Biochemist: The target is a thioredoxin domain-containing protein from Betaproteobacteria.

Target sequence: MSNRLMSNLLVACLCAEWCDTCRKYRPDFVALGQEFSQHRFVWIDIEDQGDLVIDIEIENFPTLLVAQGSRLLFAGTMLPHIGHLRRLLQTLDESAVPQVGELSPVELAAFHTLAAQLDRGKA

Starting binder: DDDDIDALRRILELVLDFVRRNRINDRDFLDDLFDALAIFFWRRFQREFRRERRRRRRDGDDDDDREFYRRLFRKYLPIIDEAKAELDAFANQ

Computed backbone of the complex, before any changes:
Amino acid sequence: MSNRLMSNLLVACLCAEWCDTCRKYRPDFVALGQEFSQHRFVWIDIEDQGDLVIDIEIENFPTLLVAQGSRLLFAGTMLPHIGHLRRLLQTLDESAVPQVGELSPVELAAFHTLAAQLDRGKA
Amino acid sequence: DDDDIDALRRILELVLDFVRRNRINDRDFLDDLFDALAIFFWRRFQREFRRERRRRRRDGDDDDDREFYRRLFRKYLPIIDEAKAELDAFANQ
Repeated sequence: MSNRLMSNLLVACLCAEWCDTCRKYRPDFVALGQEFSQHRFVWIDIEDQGDLVIDIEIENFPTLLVAQGSRLLFAGTMLPHIGHLRRLLQTLDESAVPQVGELSPVELAAFHTLAAQLDRGKA
Repeated sequence: DDDDIDALRRILELVLDFVRRNRINDRDFLDDLFDALAIFFWRRFQREFRRERRRRRRDGDDDDDREFYRRLFRKYLPIIDEAKAELDAFANQ
């Protein structure tokens, strides 16, 4: 199974601790990261790590970033049911068209910058 | 100058009046309403932060953006906490 799925994806969730939706989502996100141990799951609390997300205009929570190196595969709001993220990770392949919605060039650059910062050394 | 916060308090009062007039006490609805209010307050904070960062950089202030971000957000925390407390009170009736 794993040799047919992408590996080494960055999967980052941008959320706020004061948000009830985020508090409920976080345990599911952690558990999914254990299920997809070939990927790097990162939880970003926008209050504590504001320097990482300063230039991202967050419309709603959760906001997800999925990237392979510098290539964005998904960026934007996702419904707060972990099955949506699971399905995304199960269906991504090397030919997938990135799901970045209608992000402005500034927003797209902000997500690229975040992906690059997280890739470089946060283990 | 708390003019932005005063505007947010007026919005909160309108929401609380709506909840009161309609006798809303459903926990799931009130939790969703709080999340919507908190996100709205957060987006107002983000706009103020970006505006102030541009001004500070134009004026030559190179101070730590992370520390400024945290200081500015603390201005918004009381209204977020107030919204949570008020909506929880309706859910507990």

Structural biologist: All structures and binding changes here are predictions, not measurements.

Biochemist: The first round mutates the binder with Trp42→Tyr/Asp81→Tyr. What happens?

Structural biologist: Trp42, in helix 2, rests against target Trp18 and Ile46; Asp81, in helix 3, has no lasting contact. Predicted affinity increases, and this becomes the parent sequence. Tyr42 adds target Ile58, while Tyr81 meets target Trp18 and hydrogen-bonds to Glu47. Either could explain the gain.

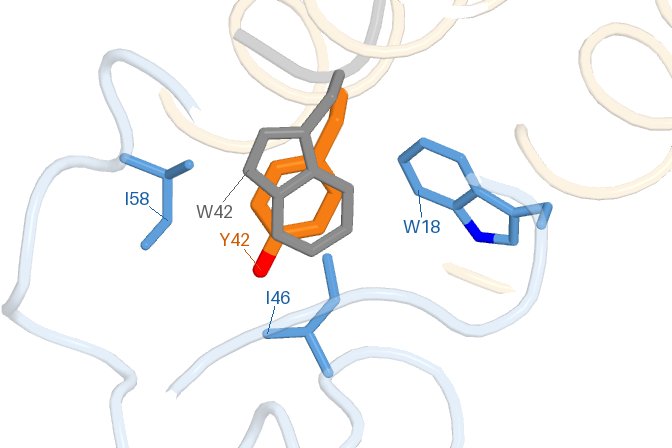
Trp42→Tyr beside target Trp18, Ile46 and Ile58, with the old side chain gray, the new orange and target residues blue. Here and below, any dashes link polar atoms that lie close in one sampled model; some don't hold up in repeat predictions, and the text doesn't count them.

Biochemist: What about Asp35→Ser/Arg43→Asp?

Structural biologist: In helix 2, Asp35 hydrogen-bonds to target Asp20's backbone and Thr21, and Arg43 pairs with target Glu57. Predicted affinity decreases sharply. No reliable binding arrangement emerges, possibly because hydrogen bonds are lost and Asp43 would face an acidic loop.

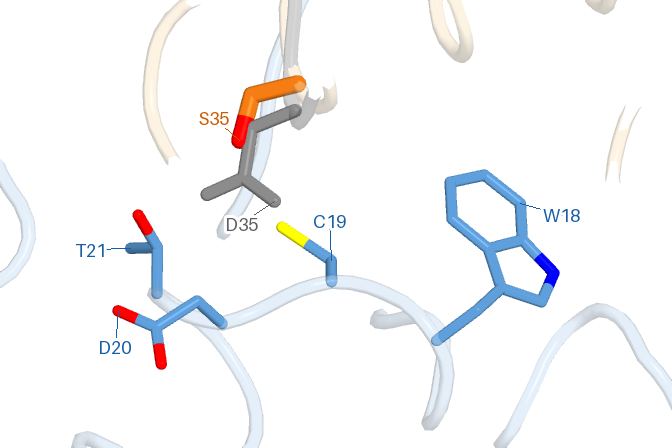
Asp35→Ser, overlaid on the parent's pose, near target Asp20 and Thr21.

Biochemist: And Ile39→Tyr/Leu77→Met?

Structural biologist: Ile39, in helix 2, touches target Asn60 and Phe61; Leu77, in helix 3, touches target Glu47. There is a large decrease in predicted affinity. Tyr39 bonds to target Phe61's backbone, but binder Asp35 loses hydrogen bonds and Met77 only grazes its partner. The bulky ring may displace its neighbors.

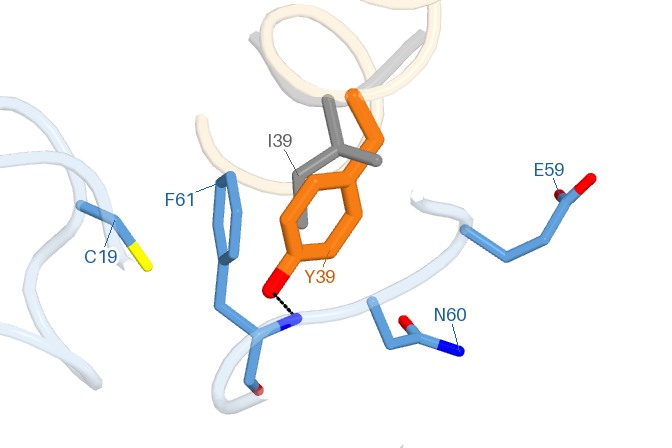
Ile39→Tyr near target Glu59, Asn60 and Phe61.

Biochemist: How does Asp31→Thr/Tyr81→Phe fare?

Structural biologist: Asp31, in helix 2, sits against like-charged target Asp20; Tyr81 engages target Trp18 and Glu47. Predicted affinity decreases. Thr31 stays in contact, but Phe81 merely brushes the tryptophan, suggesting that tyrosine's hydroxyl anchors the ring.

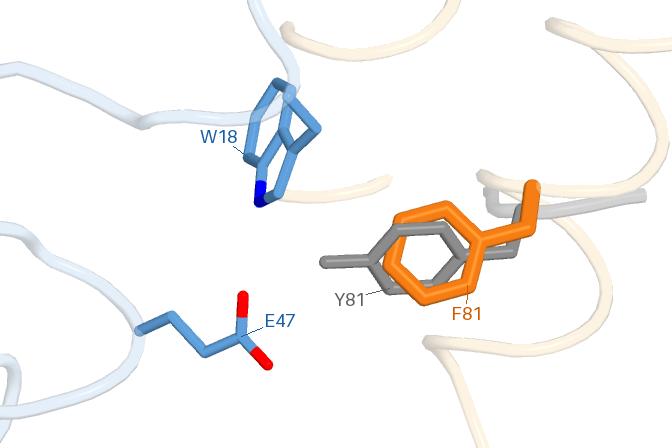
Tyr81→Phe beside target Trp18 and Glu47.

Biochemist: What comes of Asp31→Ser/Phe73→Leu?

Structural biologist: Asp31 faces target Asp20, and Phe73, in helix 3, leans on target Glu47. Predicted affinity increases, so both mutations join the parent sequence. Leu73 keeps that contact, while Ser31 hydrogen-bonds to target Asp20, plausibly replacing repulsion with attraction, though neither mutation is tested alone.

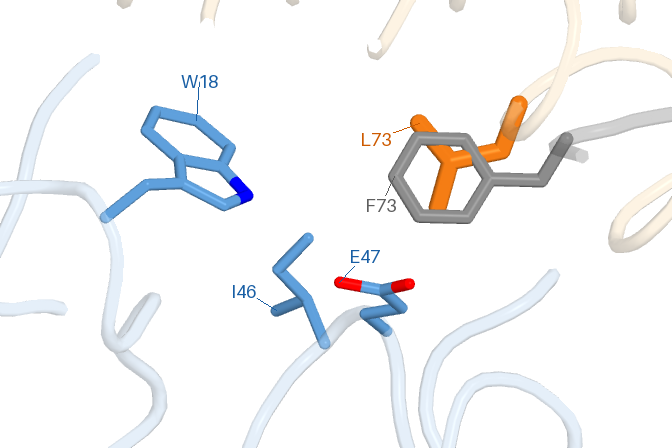
Phe73→Leu near target Trp18, Ile46 and Glu47.

Biochemist: Next, Ile39→Leu/Phe49→Ile?

Structural biologist: Ile39 lies against target Glu59, Asn60 and Phe61; Phe49, further along helix 2, covers target Ile54. Predicted affinity decreases greatly. Both replacements retain contact, but Leu39 loses target Glu59, and binder Tyr42 loses target Ile58 and Phe61. Shape seems to matter beyond hydrophobicity.

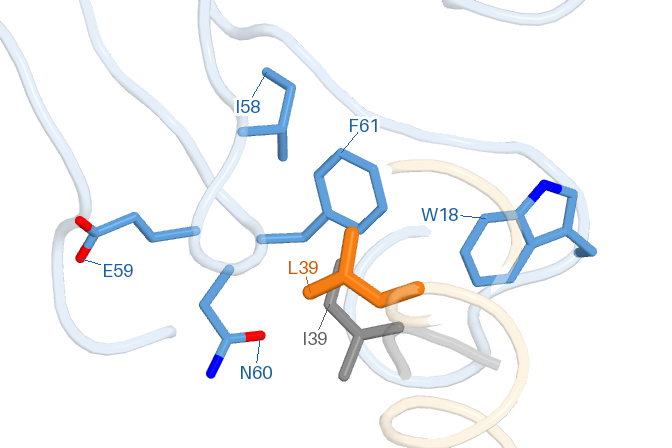
Ile39→Leu beside target Glu59, Asn60 and Phe61.

Biochemist: And Phe34→Met/Gln46→Asn?

Structural biologist: In helix 2, Phe34 contacts target Trp18, and Gln46 hydrogen-bonds to the target backbone at Ile56 and Ile58. The pair brings a steep decrease in predicted affinity. Both replacements hardly reach the target; asparagine is probably too short for those bonds.

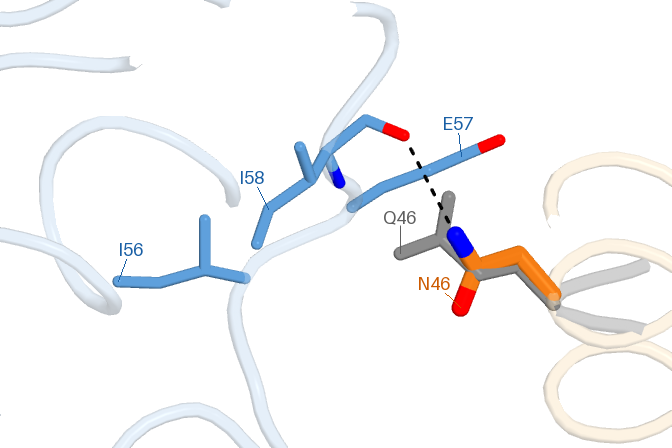
Gln46→Asn near target Ile56, Glu57 and Ile58.

Biochemist: What does Ser31→Ala/Gln46→Val do?

Structural biologist: Ser31 bonds to target Asp20, and Gln46 to that same loop backbone. Predicted affinity decreases markedly. Ala31 touches target Asp20 and Val46 target Glu57, but neither side chain can hydrogen-bond, which likely explains the loss.

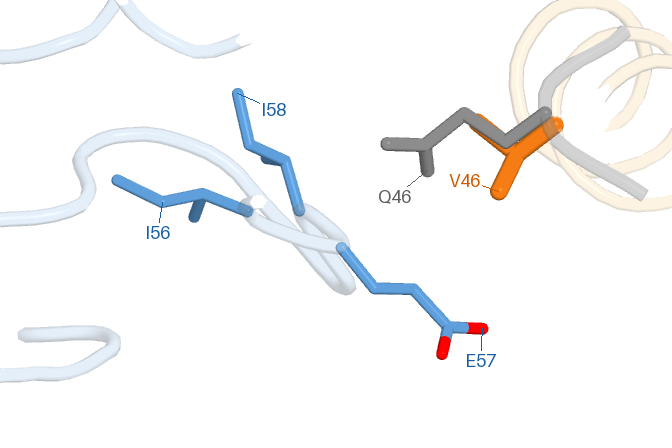
Gln46→Val near target Ile56, Glu57 and Ile58.

Biochemist: How about Leu73→Phe/Lys84→Ile?

Structural biologist: Leu73 touches target Glu47; Lys84, also in helix 3, forms a salt bridge with target Asp20. A large decrease in predicted affinity follows. Phe73 keeps its partner, while Ile84 settles against target Trp18, which binder Phe34 leaves. The missing salt bridge is a likely contributor.

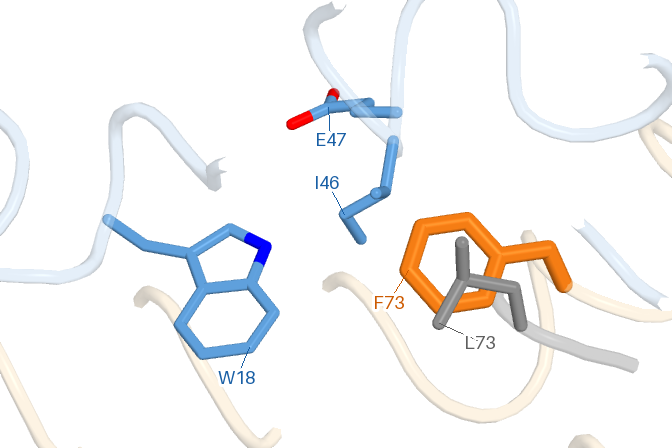
Leu73→Phe beside target Trp18, Ile46 and Glu47.

Biochemist: And Phe49→Asp/Asp65→Trp?

Structural biologist: Phe49 covers target Ile54, which Asp65, in helix 3, only skims. Predicted affinity decreases sharply, although Trp65 reaches target Asp51 and Ile54. Asp49 puts a charge against that hydrophobic isoleucine, probably an unfavorable match.

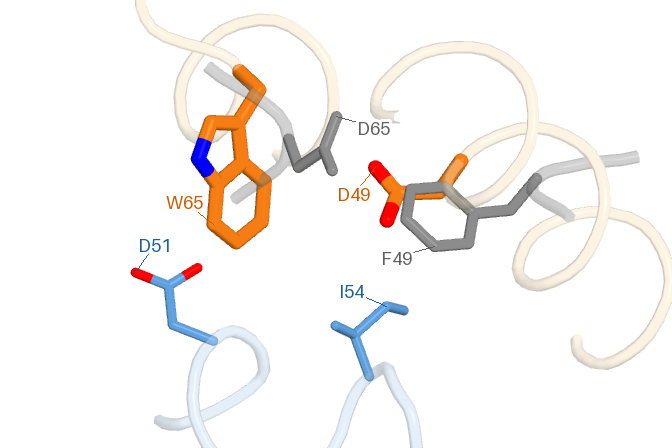
Phe49→Asp/Asp65→Trp near target Asp51 and Ile54.

Biochemist: What happens with Ile39→Phe/Tyr81→Ala?

Structural biologist: Ile39 contacts the target loop around Asn60; Tyr81 holds target Trp18 and Glu47. Here predicted affinity decreases. Phe39 adds target Ile58, but Ala81 makes no steady contact and binder Gln46 loses its backbone bonds. Those losses apparently outweigh the added packing.

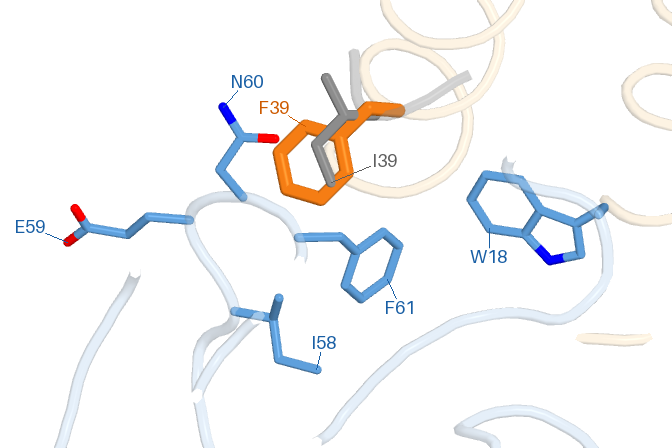
Ile39→Phe beside target Ile58, Glu59, Asn60 and Phe61.

Biochemist: Then Leu73→Ile/Tyr81→Asn?

Structural biologist: Both original residues contact target Glu47, and Tyr81 also meets target Trp18. Predicted affinity decreases greatly. Ile73 loses steady contact and Asn81 scarcely reaches either partner, presumably leaving this patch poorly covered.

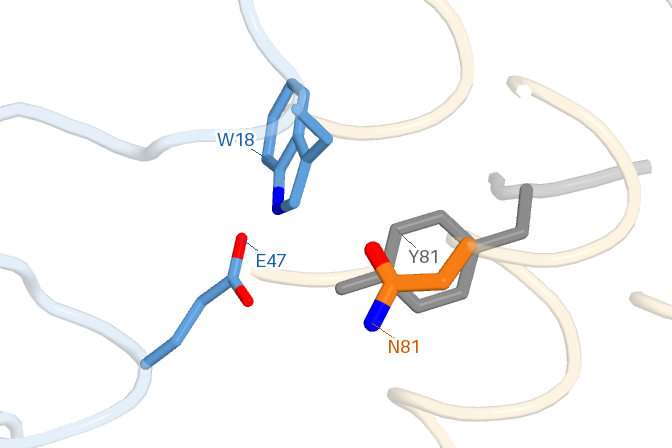
Tyr81→Asn near target Trp18 and Glu47.

Biochemist: What about Arg53→Tyr/Arg66→Lys?

Structural biologist: Arg53, in helix 2, forms a salt bridge with target Asp55; Arg66, in helix 3, touches target Asp51. The result is a decrease in predicted affinity. Lys66 preserves its contact while Tyr53 has none, pointing tentatively to the lost charge pair.

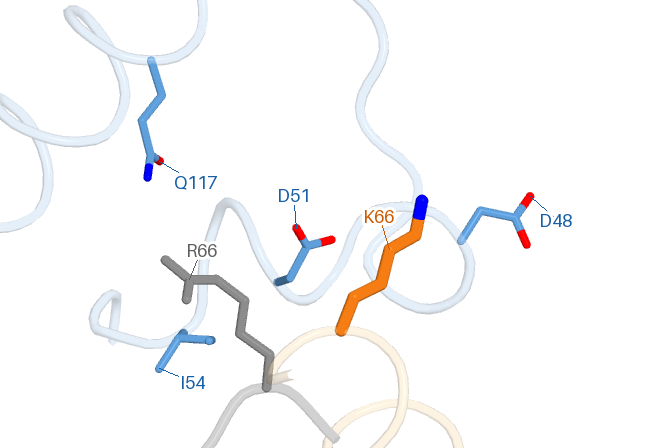
Arg66→Lys near target Asp48, Asp51 and Ile54.

Biochemist: And Tyr42→Ser/Lys84→Asn?

Structural biologist: Tyr42 nestles among target Trp18, Ile46, Ile58 and Phe61; Lys84 pairs with target Asp20. Predicted affinity decreases steeply, and the binder cannot be placed reliably. Losing both the central ring and a salt bridge probably removes too much support.

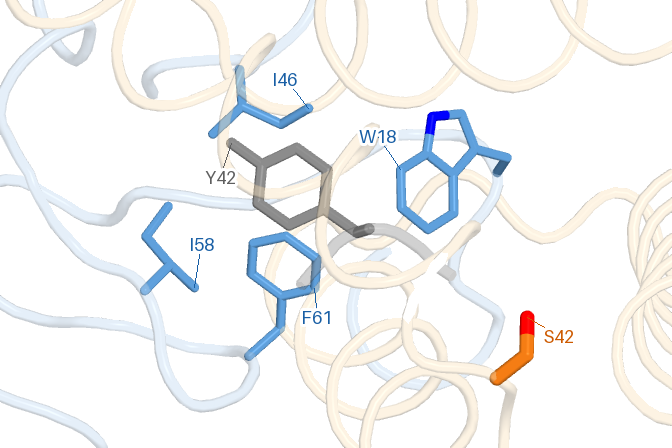
Tyr42→Ser, overlaid on the parent's pose, among target Trp18, Ile46, Ile58 and Phe61.

Biochemist: How does Asn22→Arg/Tyr69→His fare?

Structural biologist: Asn22, in helix 1, has no stable target contact; Tyr69, in helix 3, lies against target Gly50 and Ile54. Predicted affinity increases, making this the parent sequence. His69 keeps the same partners and Arg22 gains none, so the contacts don't explain the improvement.

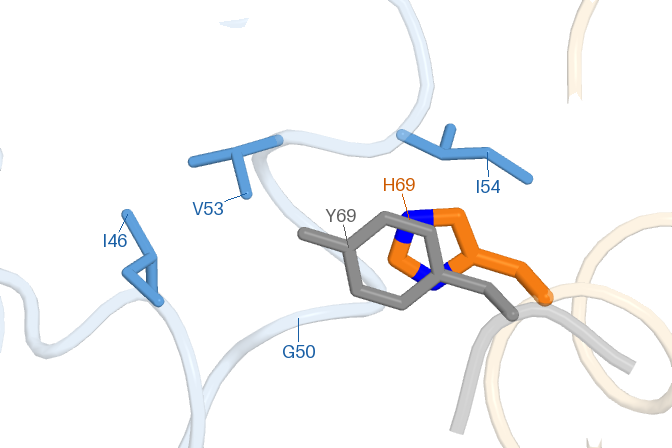
Tyr69→His beside target Gly50 and Ile54.

Biochemist: What of Ile39→Thr/Phe90→Tyr?

Structural biologist: Ile39 touches target Glu59, Asn60 and Phe61; Phe90, in helix 3, is off the interface. Predicted affinity is essentially unchanged, and the parent sequence stays. Thr39 only brushes the loop and Tyr90 remains uninvolved, suggesting that close packing at 39 is dispensable.

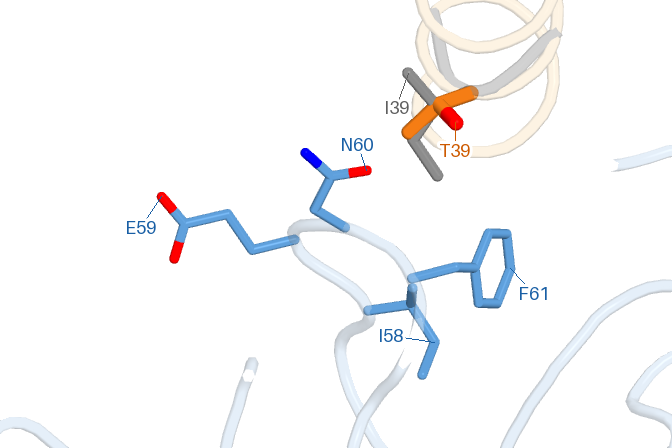
Ile39→Thr near target Glu59, Asn60 and Phe61.

Biochemist: And Arg43→Lys/Lys84→Leu?

Structural biologist: Arg43 rests on target Glu59, and Lys84 pairs with target Asp20. Predicted affinity decreases sharply. Lys43 gains a salt bridge to its glutamate, but Leu84 only grazes target Trp18, which binder Phe34 leaves. Losing the charge at 84 again looks costly.

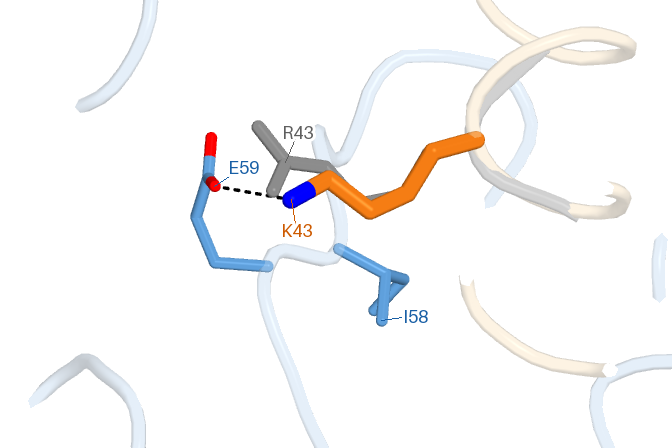
Arg43→Lys beside target Ile58 and Glu59.

Biochemist: Which design comes out best?

Structural biologist: The one carrying Asn22→Arg/Asp31→Ser/Trp42→Tyr/Tyr69→His/Phe73→Leu/Asp81→Tyr. Its predicted affinity increases greatly over the start, with a confidently modelled interface.

Its sequence: DDDDIDALRRILELVLDFVRRRRINDRDFLSDLFDALAIFFYRRFQREFRRERRRRRRDGDDDDDREFHRRLLRKYLPIIYEAKAELDAFANQ

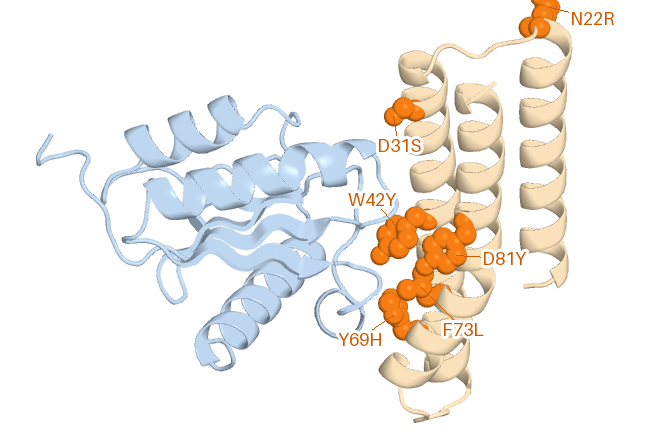
The final complex, with the target pale blue, the binder pale orange and mutated side chains as orange spheres.

Biochemist: So what does this target want from a binder?

Structural biologist: Paired mutations leave individual credit uncertain, but the predictions favor aromatic packing surrounded by polar anchors. Binder Phe34, Tyr42 and Tyr81 gather around target Trp18, and binder Phe49 covers target Ile54. For hydrogen bonds, they favor Ser31 and Asp35 by target Asp20 and Thr21, Gln46 reaching the target backbone at Ile56 and Ile58, and Tyr81's hydroxyl at target Glu47. Positive side chains at binder 43, 53 and 84 suit target Glu59, Asp55 and Asp20, respectively.

The predictions argue against acids at binder 43 or 49, shorter side chains at 46, removing the ring at 42 or the tyrosine at 81, and neutralizing 53 or 84. At binder 39, they favor isoleucine or threonine over leucine or an aromatic ring.